Designing a minibinder for a Perkinsus olseni tyrosine phosphatase domain

A site that mixes charged side chains with aromatic and aliphatic ones poses a chemical problem: a binder must cover the nonpolar patches while giving partners to the polar groups it takes out of water. The target here is such a surface, on the tyrosine-specific protein phosphatase domain-containing protein of Perkinsus olseni.

Target sequence: MTGDTGRAAFLAEKNPRFVPAPKGLPGRLCLWHFPSKQQLVYSREVERCDVVVTLQGVNEQRQMEMIPKSCSALGMEWVQVDFWACYHRHSGNSAGHERLVALFDSLIELLRAGRSILIHCAAGVHRTGMCVYGLLRRLGLPSDETLEYIKVLRPITYLHCGMQRFNEMEERCVAWGFDAANK

Starting binder, 94 residues: SMTEEERVERVRRRAANMNHKEAMEYLVDGADIAASLRERLYILKRMVEEASTPEQRSLTEIYLQIGIDMARDMGEDELKARYEELMRRIKRKR

Structure prediction before any mutation:
Amino acid sequence: MTGDTGRAAFLAEKNPRFVPAPKGLPGRLCLWHFPSKQQLVYSREVERCDVVVTLQGVNEQRQMEMIPKSCSALGMEWVQVDFWACYHRHSGNSAGHERLVALFDSLIELLRAGRSILIHCAAGVHRTGMCVYGLLRRLGLPSDETLEYIKVLRPITYLHCGMQRFNEMEERCVAWGFDAANK
Amino acid sequence: SMTEEERVERVRRRAANMNHKEAMEYLVDGADIAASLRERLYILKRMVEEASTPEQRSLTEIYLQIGIDMARDMGEDELKARYEELMRRIKRKR
Repeated sequence: MTGDTGRAAFLAEKNPRFVPAPKGLPGRLCLWHFPSKQQLVYSREVERCDVVVTLQGVNEQRQMEMIPKSCSALGMEWVQVDFWACYHRHSGNSAGHERLVALFDSLIELLRAGRSILIHCAAGVHRTGMCVYGLLRRLGLPSDETLEYIKVLRPITYLHCGMQRFNEMEERCVAWGFDAANK
Repeated sequence: SMTEEERVERVRRRAANMNHKEAMEYLVDGADIAASLRERLYILKRMVEEASTPEQRSLTEIYLQIGIDMARDMGEDELKARYEELMRRIKRKR
């Protein structure tokens, strides 16, 4: 997708859209940007979303305050993980990486239980794209199928996260042992 | 620790010393982790100036629309109007 095609896809994105999980899992996934209050209502009441995952960190906490309040009022579980704090290595940040792998495992269990999950950050592009890449690799999809699935999930995320970031995340997944033996 | 205004000014100064492609990539990184609507607004003002490709304009419009929606939800009428003005500006560059 190019810039004009990416803009057209964004303008068509009025509400969160949930896509069936791969590998026959009964759950669903949505990649989204920072949701409005109305989009959280739509997610719960129309799409039957069960879980909202916020990948923004403590330096963004004022922006996020609406999310847990809305989730509580709507009966959705709210999960918050500072993706960049966990991902970026500072003095051998193995605990942060373990936290991300644990997140992937917990989301896979939710998908196996038939839950619908919305994953977002600010624009739903960089952190969201890298997070879902790791999730799908942990689930056992190879790199090419992971990228094809992300295109289906949210074309804007695929386009603007960029192959450099996806390739960096693939290196992480290999280092984490997500090759053929991750099952 | 740095104030919001100090963080924004650091990003602007670094971007001012780069070519257009480098500046836009750096500004996008700053917008991604901006701590507030006001911080993101200042970065997006520069992104509107620097955006020169359809892809760059598309990404800038995405952040602007998110900011408009956030400002509406937070009752920040002045910030909402400022985001809407930037949206009009980026659309005129087409």

All structures and binding outcomes here come from a prediction model, not from experiment.

At the start, D29 and D32 on the binder's helix 2 form salt bridges with target R165 and R127, respectively. The binder's helix 4 runs across target R7, F10, H33, F34, K37 and A123. Each variant is built on the current lead and compared with it, and edits always refer to binder residues.

1. I66->A/R94->K gives a large predicted loss. On helix 4, I66 rests against target H33 and A123, whereas the small alanine only grazes that patch. At the binder's tip, R94 lies against the like-charged target R7, and lysine makes no lasting contact. Lost packing at 66 is a plausible cause, though the edits are not separated. The starting design remains the lead.

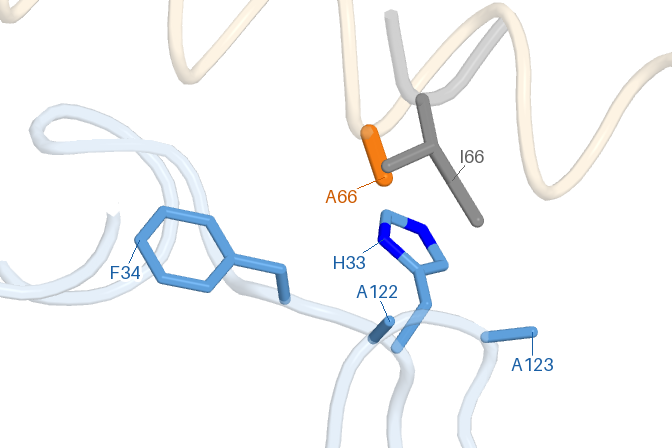
I66->A beside target H33, F34, A122 and A123, with the old side chain in gray, the new in orange and target residues in blue. Here and below, any dashes link polar atoms that lie close in one sampled model; a bond that most other predictions lack is treated as absent in the text.

2. M24->F/R57->L improves predicted binding. Neither position, on helices 2 and 4 respectively, holds a steady target contact before or after, and binder S58 and E61 lose some of theirs. The contacts do not explain the gain. Both edits are carried forward.

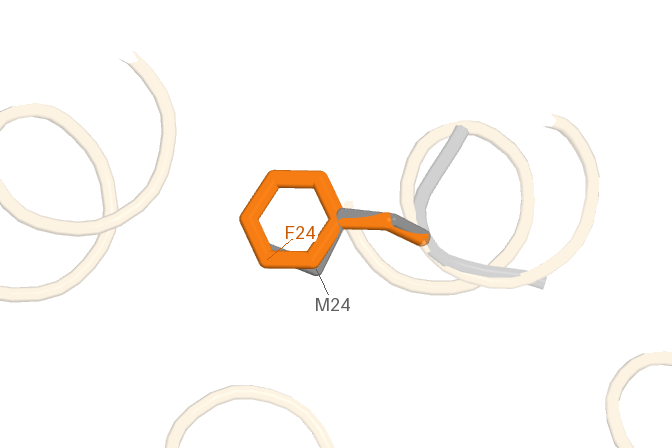
M24->F, with no target residue near enough to be drawn.

3. V28->L/R40->A/I66->L scores above the current lead. On helix 2, V28 only brushes target H126, while leucine settles against V125 and H126. Alanine at 40, on helix 3, gives up a hydrogen bond to target Q63, and L66 keeps target H33 but leaves A123. The binder shifts, bringing its F24 onto target H160 and its L59 onto target I156. Added nonpolar packing may outweigh the lost hydrogen bonds. This variant becomes the lead.

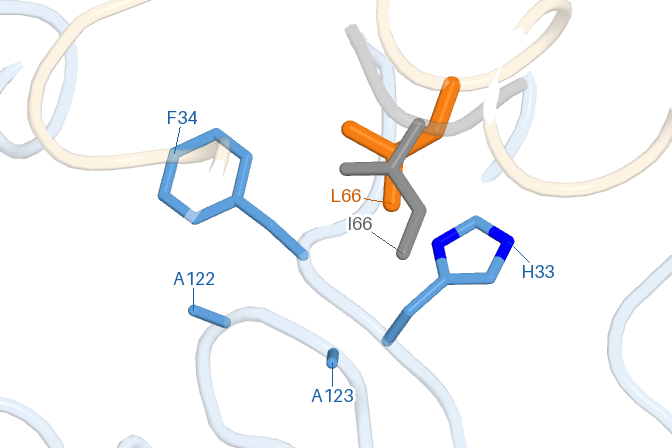
I66->L beside target H33, F34, A122 and A123.

4. D29->N/D32->K/R72->S is much less likely to bind, by the model. N29 keeps a hydrogen bond to target H126 but cannot form the salt bridge with R165. K32 loses the bridge to target R127, S72 on helix 4 loses a hydrogen bond to target Q38, and the binder moves. Stripping acids from a face that meets arginines probably contributes. The lead stands.

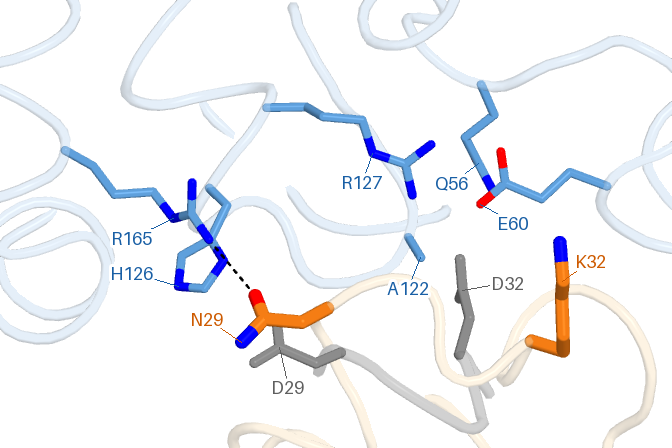
D29->N/D32->K near target E60, A122, H126, R127 and R165.

5. D32->L/E55->W/S58->A sharply reduces predicted binding. The model cannot place this variant reliably, so its contacts are unknown. In the lead, D32 pairs with target R127 and E55, on helix 4, with target R7, while S58 only skims target L11. Uncharged replacements cannot make either salt bridge, which may explain the result. These edits are dropped.

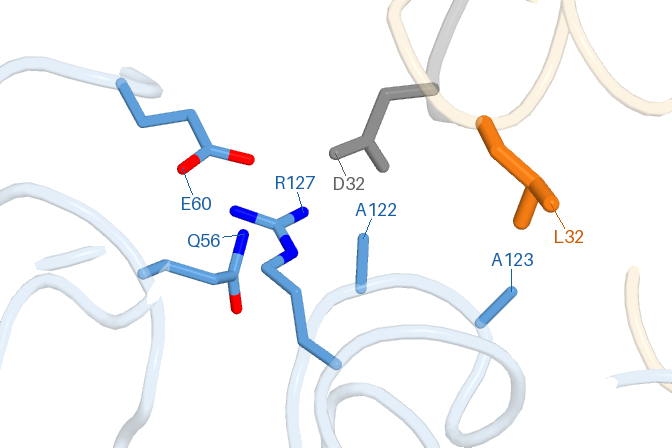
D32->L, overlaid on the earlier design's pose, near target Q56, E60, A122, A123 and R127.

6. D29->N/L59->K is predicted to be very harmful, and the binder's placement is uncertain. The edits remove the charge that pairs with target R165 and put a charged chain where L59, on helix 4, packs against target I156. Either could be costly, and neither is kept.

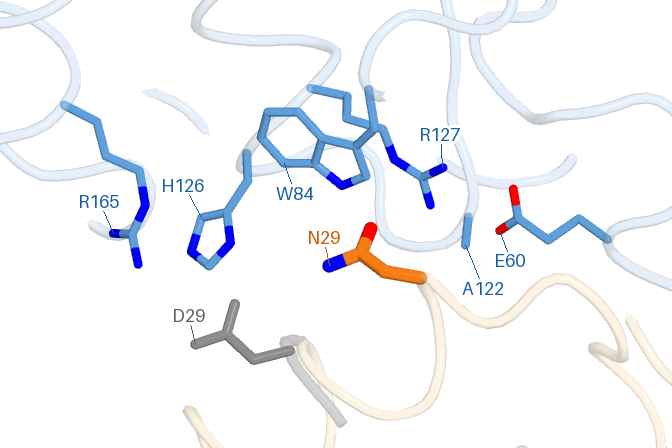
D29->N, overlaid on the earlier design's pose, near target W84, H126, R127 and R165.

7. L28->V/A34->G/P54->E brings a predicted gain. The restored valine contacts target A123 as well as V125 and H126. In the loop after helix 2, G34 gives up packing on target F34 and A122 and a backbone hydrogen bond to Q63. On helix 4, P54 scarcely reaches target R7, whereas glutamate lies against L11. Binder A31 and D32 gain backbone hydrogen bonds to target R127 and W84, respectively, and D32 escapes the like-charged target E60. Helix 2 seems better seated, though no single edit can take the credit. This is the new lead.

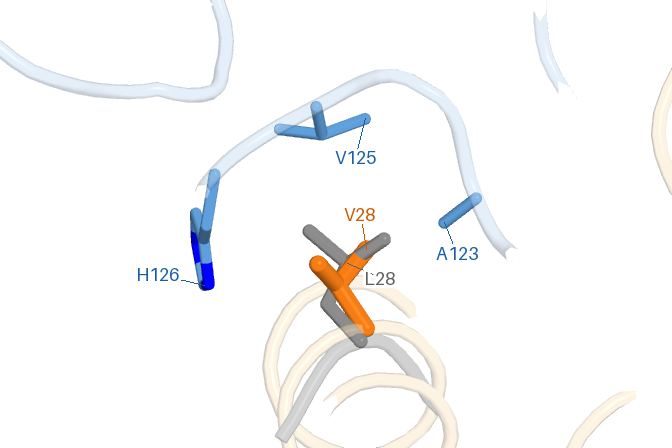
L28->V beside target A123, V125 and H126.

8. D29->E/D32->V/L59->R scores far below the current lead, with no dependable placement. D29 now only grazes the target, but D32 engages target W84, H126 and R127, and L59 nestles among target F10, I156 and H160. Valine cannot supply the acid's side-chain bonds, and arginine probably fits the largely nonpolar patch poorly. The variant is discarded.

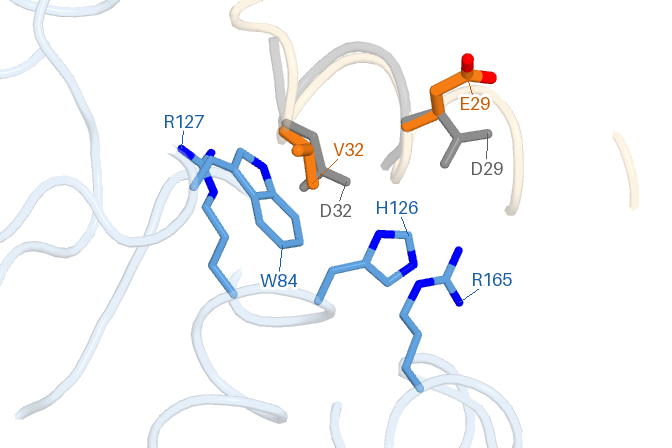
D32->V/D29->E, overlaid on the earlier design's pose, near target W84, H126, R127 and R165.

9. E54->K/Y63->A/D73->P produces a large predicted loss. The binder adopts a different pose, in which K54 trades target L11 for a salt bridge with target D4. On helix 4, Y63 had packed on target A123 and hydrogen-bonded to its backbone and to R154; alanine does none of this. P73 touches target S36 but loses the hydrogen bond to the K37 backbone, and proline may also distort the helix. The lead is retained.

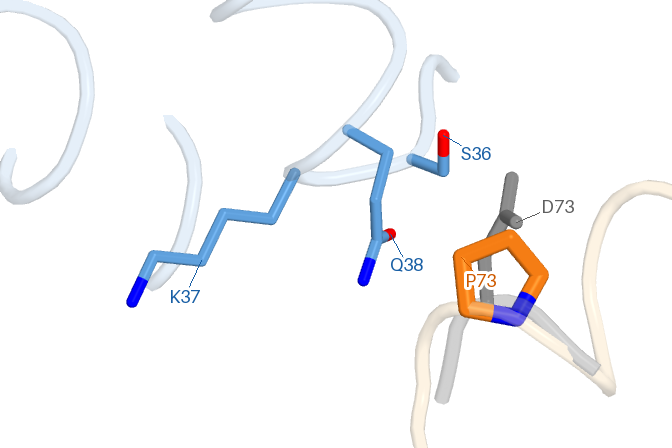
D73->P near target S36, K37 and Q38, with the old binder overlaid on the new pose.

10. E54->K/I62->V/R72->P greatly reduces predicted binding and leaves the pose unresolved. In the lead, E54 meets target L11, and I62 on helix 4 meets target E13 and I156. R72 hardly touches the target, so any harm from proline more likely comes through the helix backbone. None of these edits is kept.

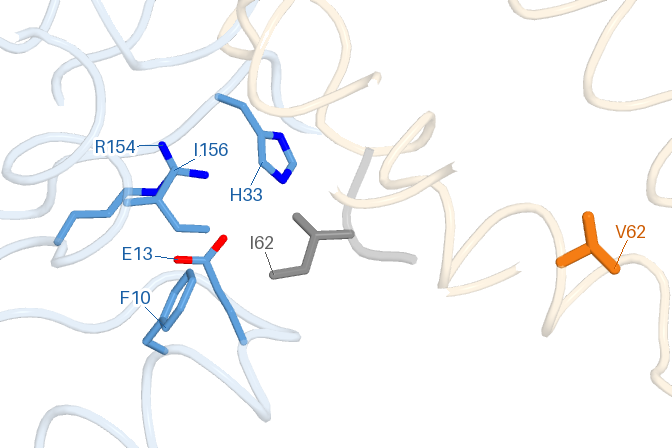
I62->V, overlaid on the earlier design's pose, near target F10, E13, H33, R154 and I156.

11. F24->V/I33->T/L59->E is far less likely to bind, by the model. V24 still reaches target H160, but T33 on helix 2 loses a backbone hydrogen bond to target N59. E59 keeps target F10 and H160, even hydrogen-bonding to the latter, yet leaves I156. Binder Y63 also slips off target A123. The new hydrogen bond may be poor payment for burying a charge. The lead stays.

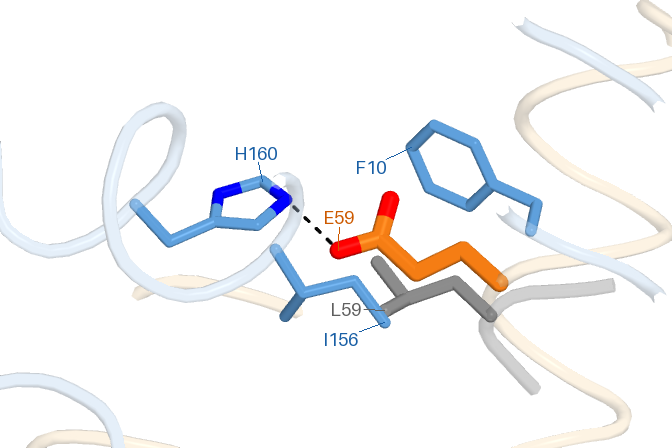
L59->E beside target F10, I156 and H160.

12. S58->E/D73->K is predicted to be strongly harmful. Glutamate at 58 loosens the contact serine made with target L11, and binder E54 loses L11 too. K73 turns to target M66, abandoning the packing and backbone hydrogen bond at target K37. Helix 4 thus appears to lose its hold near both ends, and the variant is set aside.

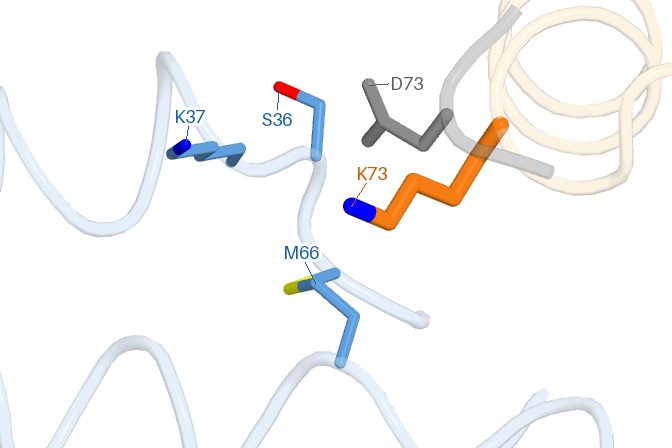
D73->K near target S36, K37 and M66.

13. A31->E/E54->L scores below the current lead. On helix 2, A31 hydrogen-bonds to target R127 through its backbone. Glutamate instead makes a salt bridge there and a hydrogen bond to target W84, but sits near the like-charged target E60. Binder D32 loses W84 and its hydrogen bond to H126, so the neighboring acids may compete. L54 also leaves target L11. Neither edit is adopted.

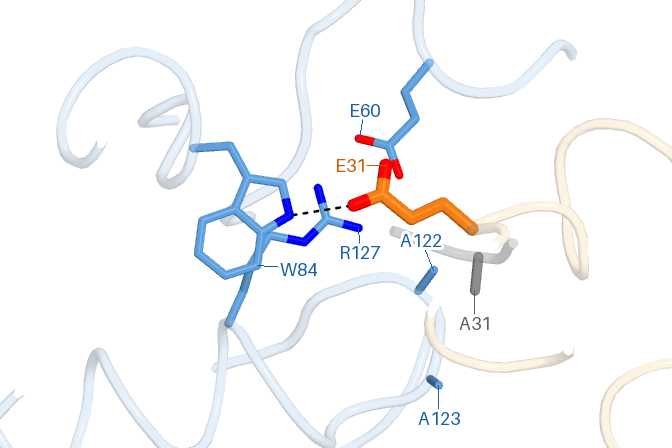
A31->E near target E60, W84, A122, A123 and R127.

14. V28->Q/D32->W leads to a steep predicted loss. Q28 keeps target V125 and H126 and adds a hydrogen bond to H126, but leaves A123. W32 holds none of the aspartate's contacts, and binder A31 and I33 lose their backbone hydrogen bonds. A bulky, uncharged ring seems unable to stand in for the small acid. The lead is unchanged.

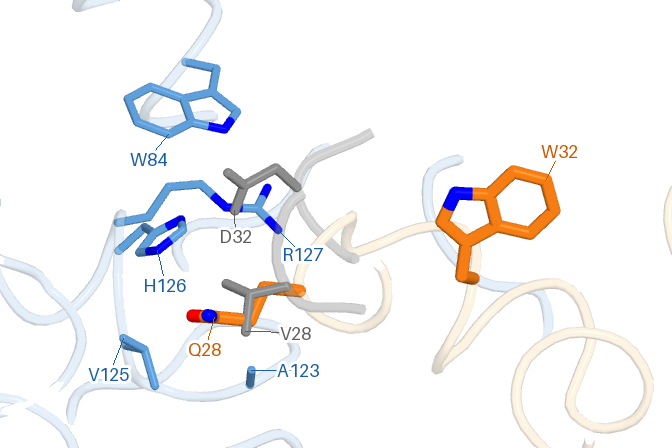
V28->Q/D32->W near target W84, A123, V125, H126 and R127.

15. L59->E/I62->L/R72->P scores far lower, and the model finds no reliable pose. The edits put a charge by target F10 and I156, reshape the side chain facing target E13 and I156, and place proline within helix 4. Their effects cannot be separated, and they are not kept.

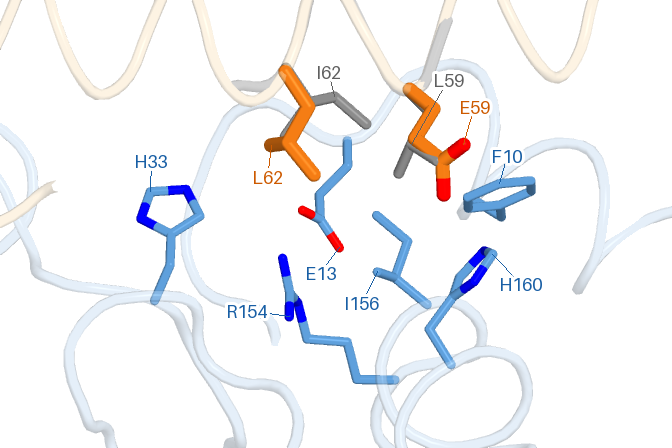
I62->L/L59->E, overlaid on the earlier design's pose, near target F10, E13, H33, I156 and H160.

The best design is variant 7, with a confidently modelled interface and predicted binding far above that of the start. It carries M24->F/A34->G/R40->A/P54->E/R57->L/I66->L, with position 28 back at valine.

Final binder: SMTEEERVERVRRRAANMNHKEAFEYLVDGADIGASLREALYILKRMVEEASTEEQLSLTEIYLQLGIDMARDMGEDELKARYEELMRRIKRKR

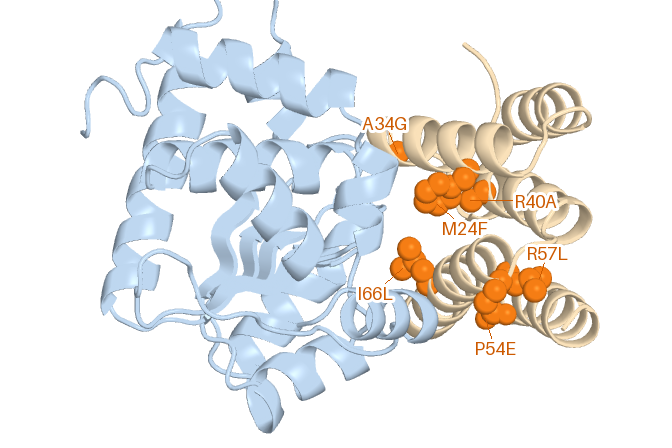
The final complex, with the target in pale blue, the binder in pale orange and side chains that differ from the start as orange spheres.

What does this target want? Every variant combines edits, so the preferences are inferences. On binder helix 2, the predictions favor aspartate at 32, meeting target W84, H126 and R127, with a small A31 beside it. They also favor nonpolar side chains at 28, against target V125 and H126, and at 24, against target H160.

On binder helix 4, they favor leucine at 59 for target F10, I156 and H160, and substantial nonpolar side chains at 62, 66 and 70 for target I156, H33 and F34, respectively. Y63 offers target A123 both packing and a hydrogen bond. Acids at 55 and 73 suit target R7 and K37, while E54 and S58 cover target L11.

The predictions argue against a basic or nonpolar residue at 32, a charge of either sign at 59, a second acid at 31, alanine at 63 or 66, and proline late in helix 4.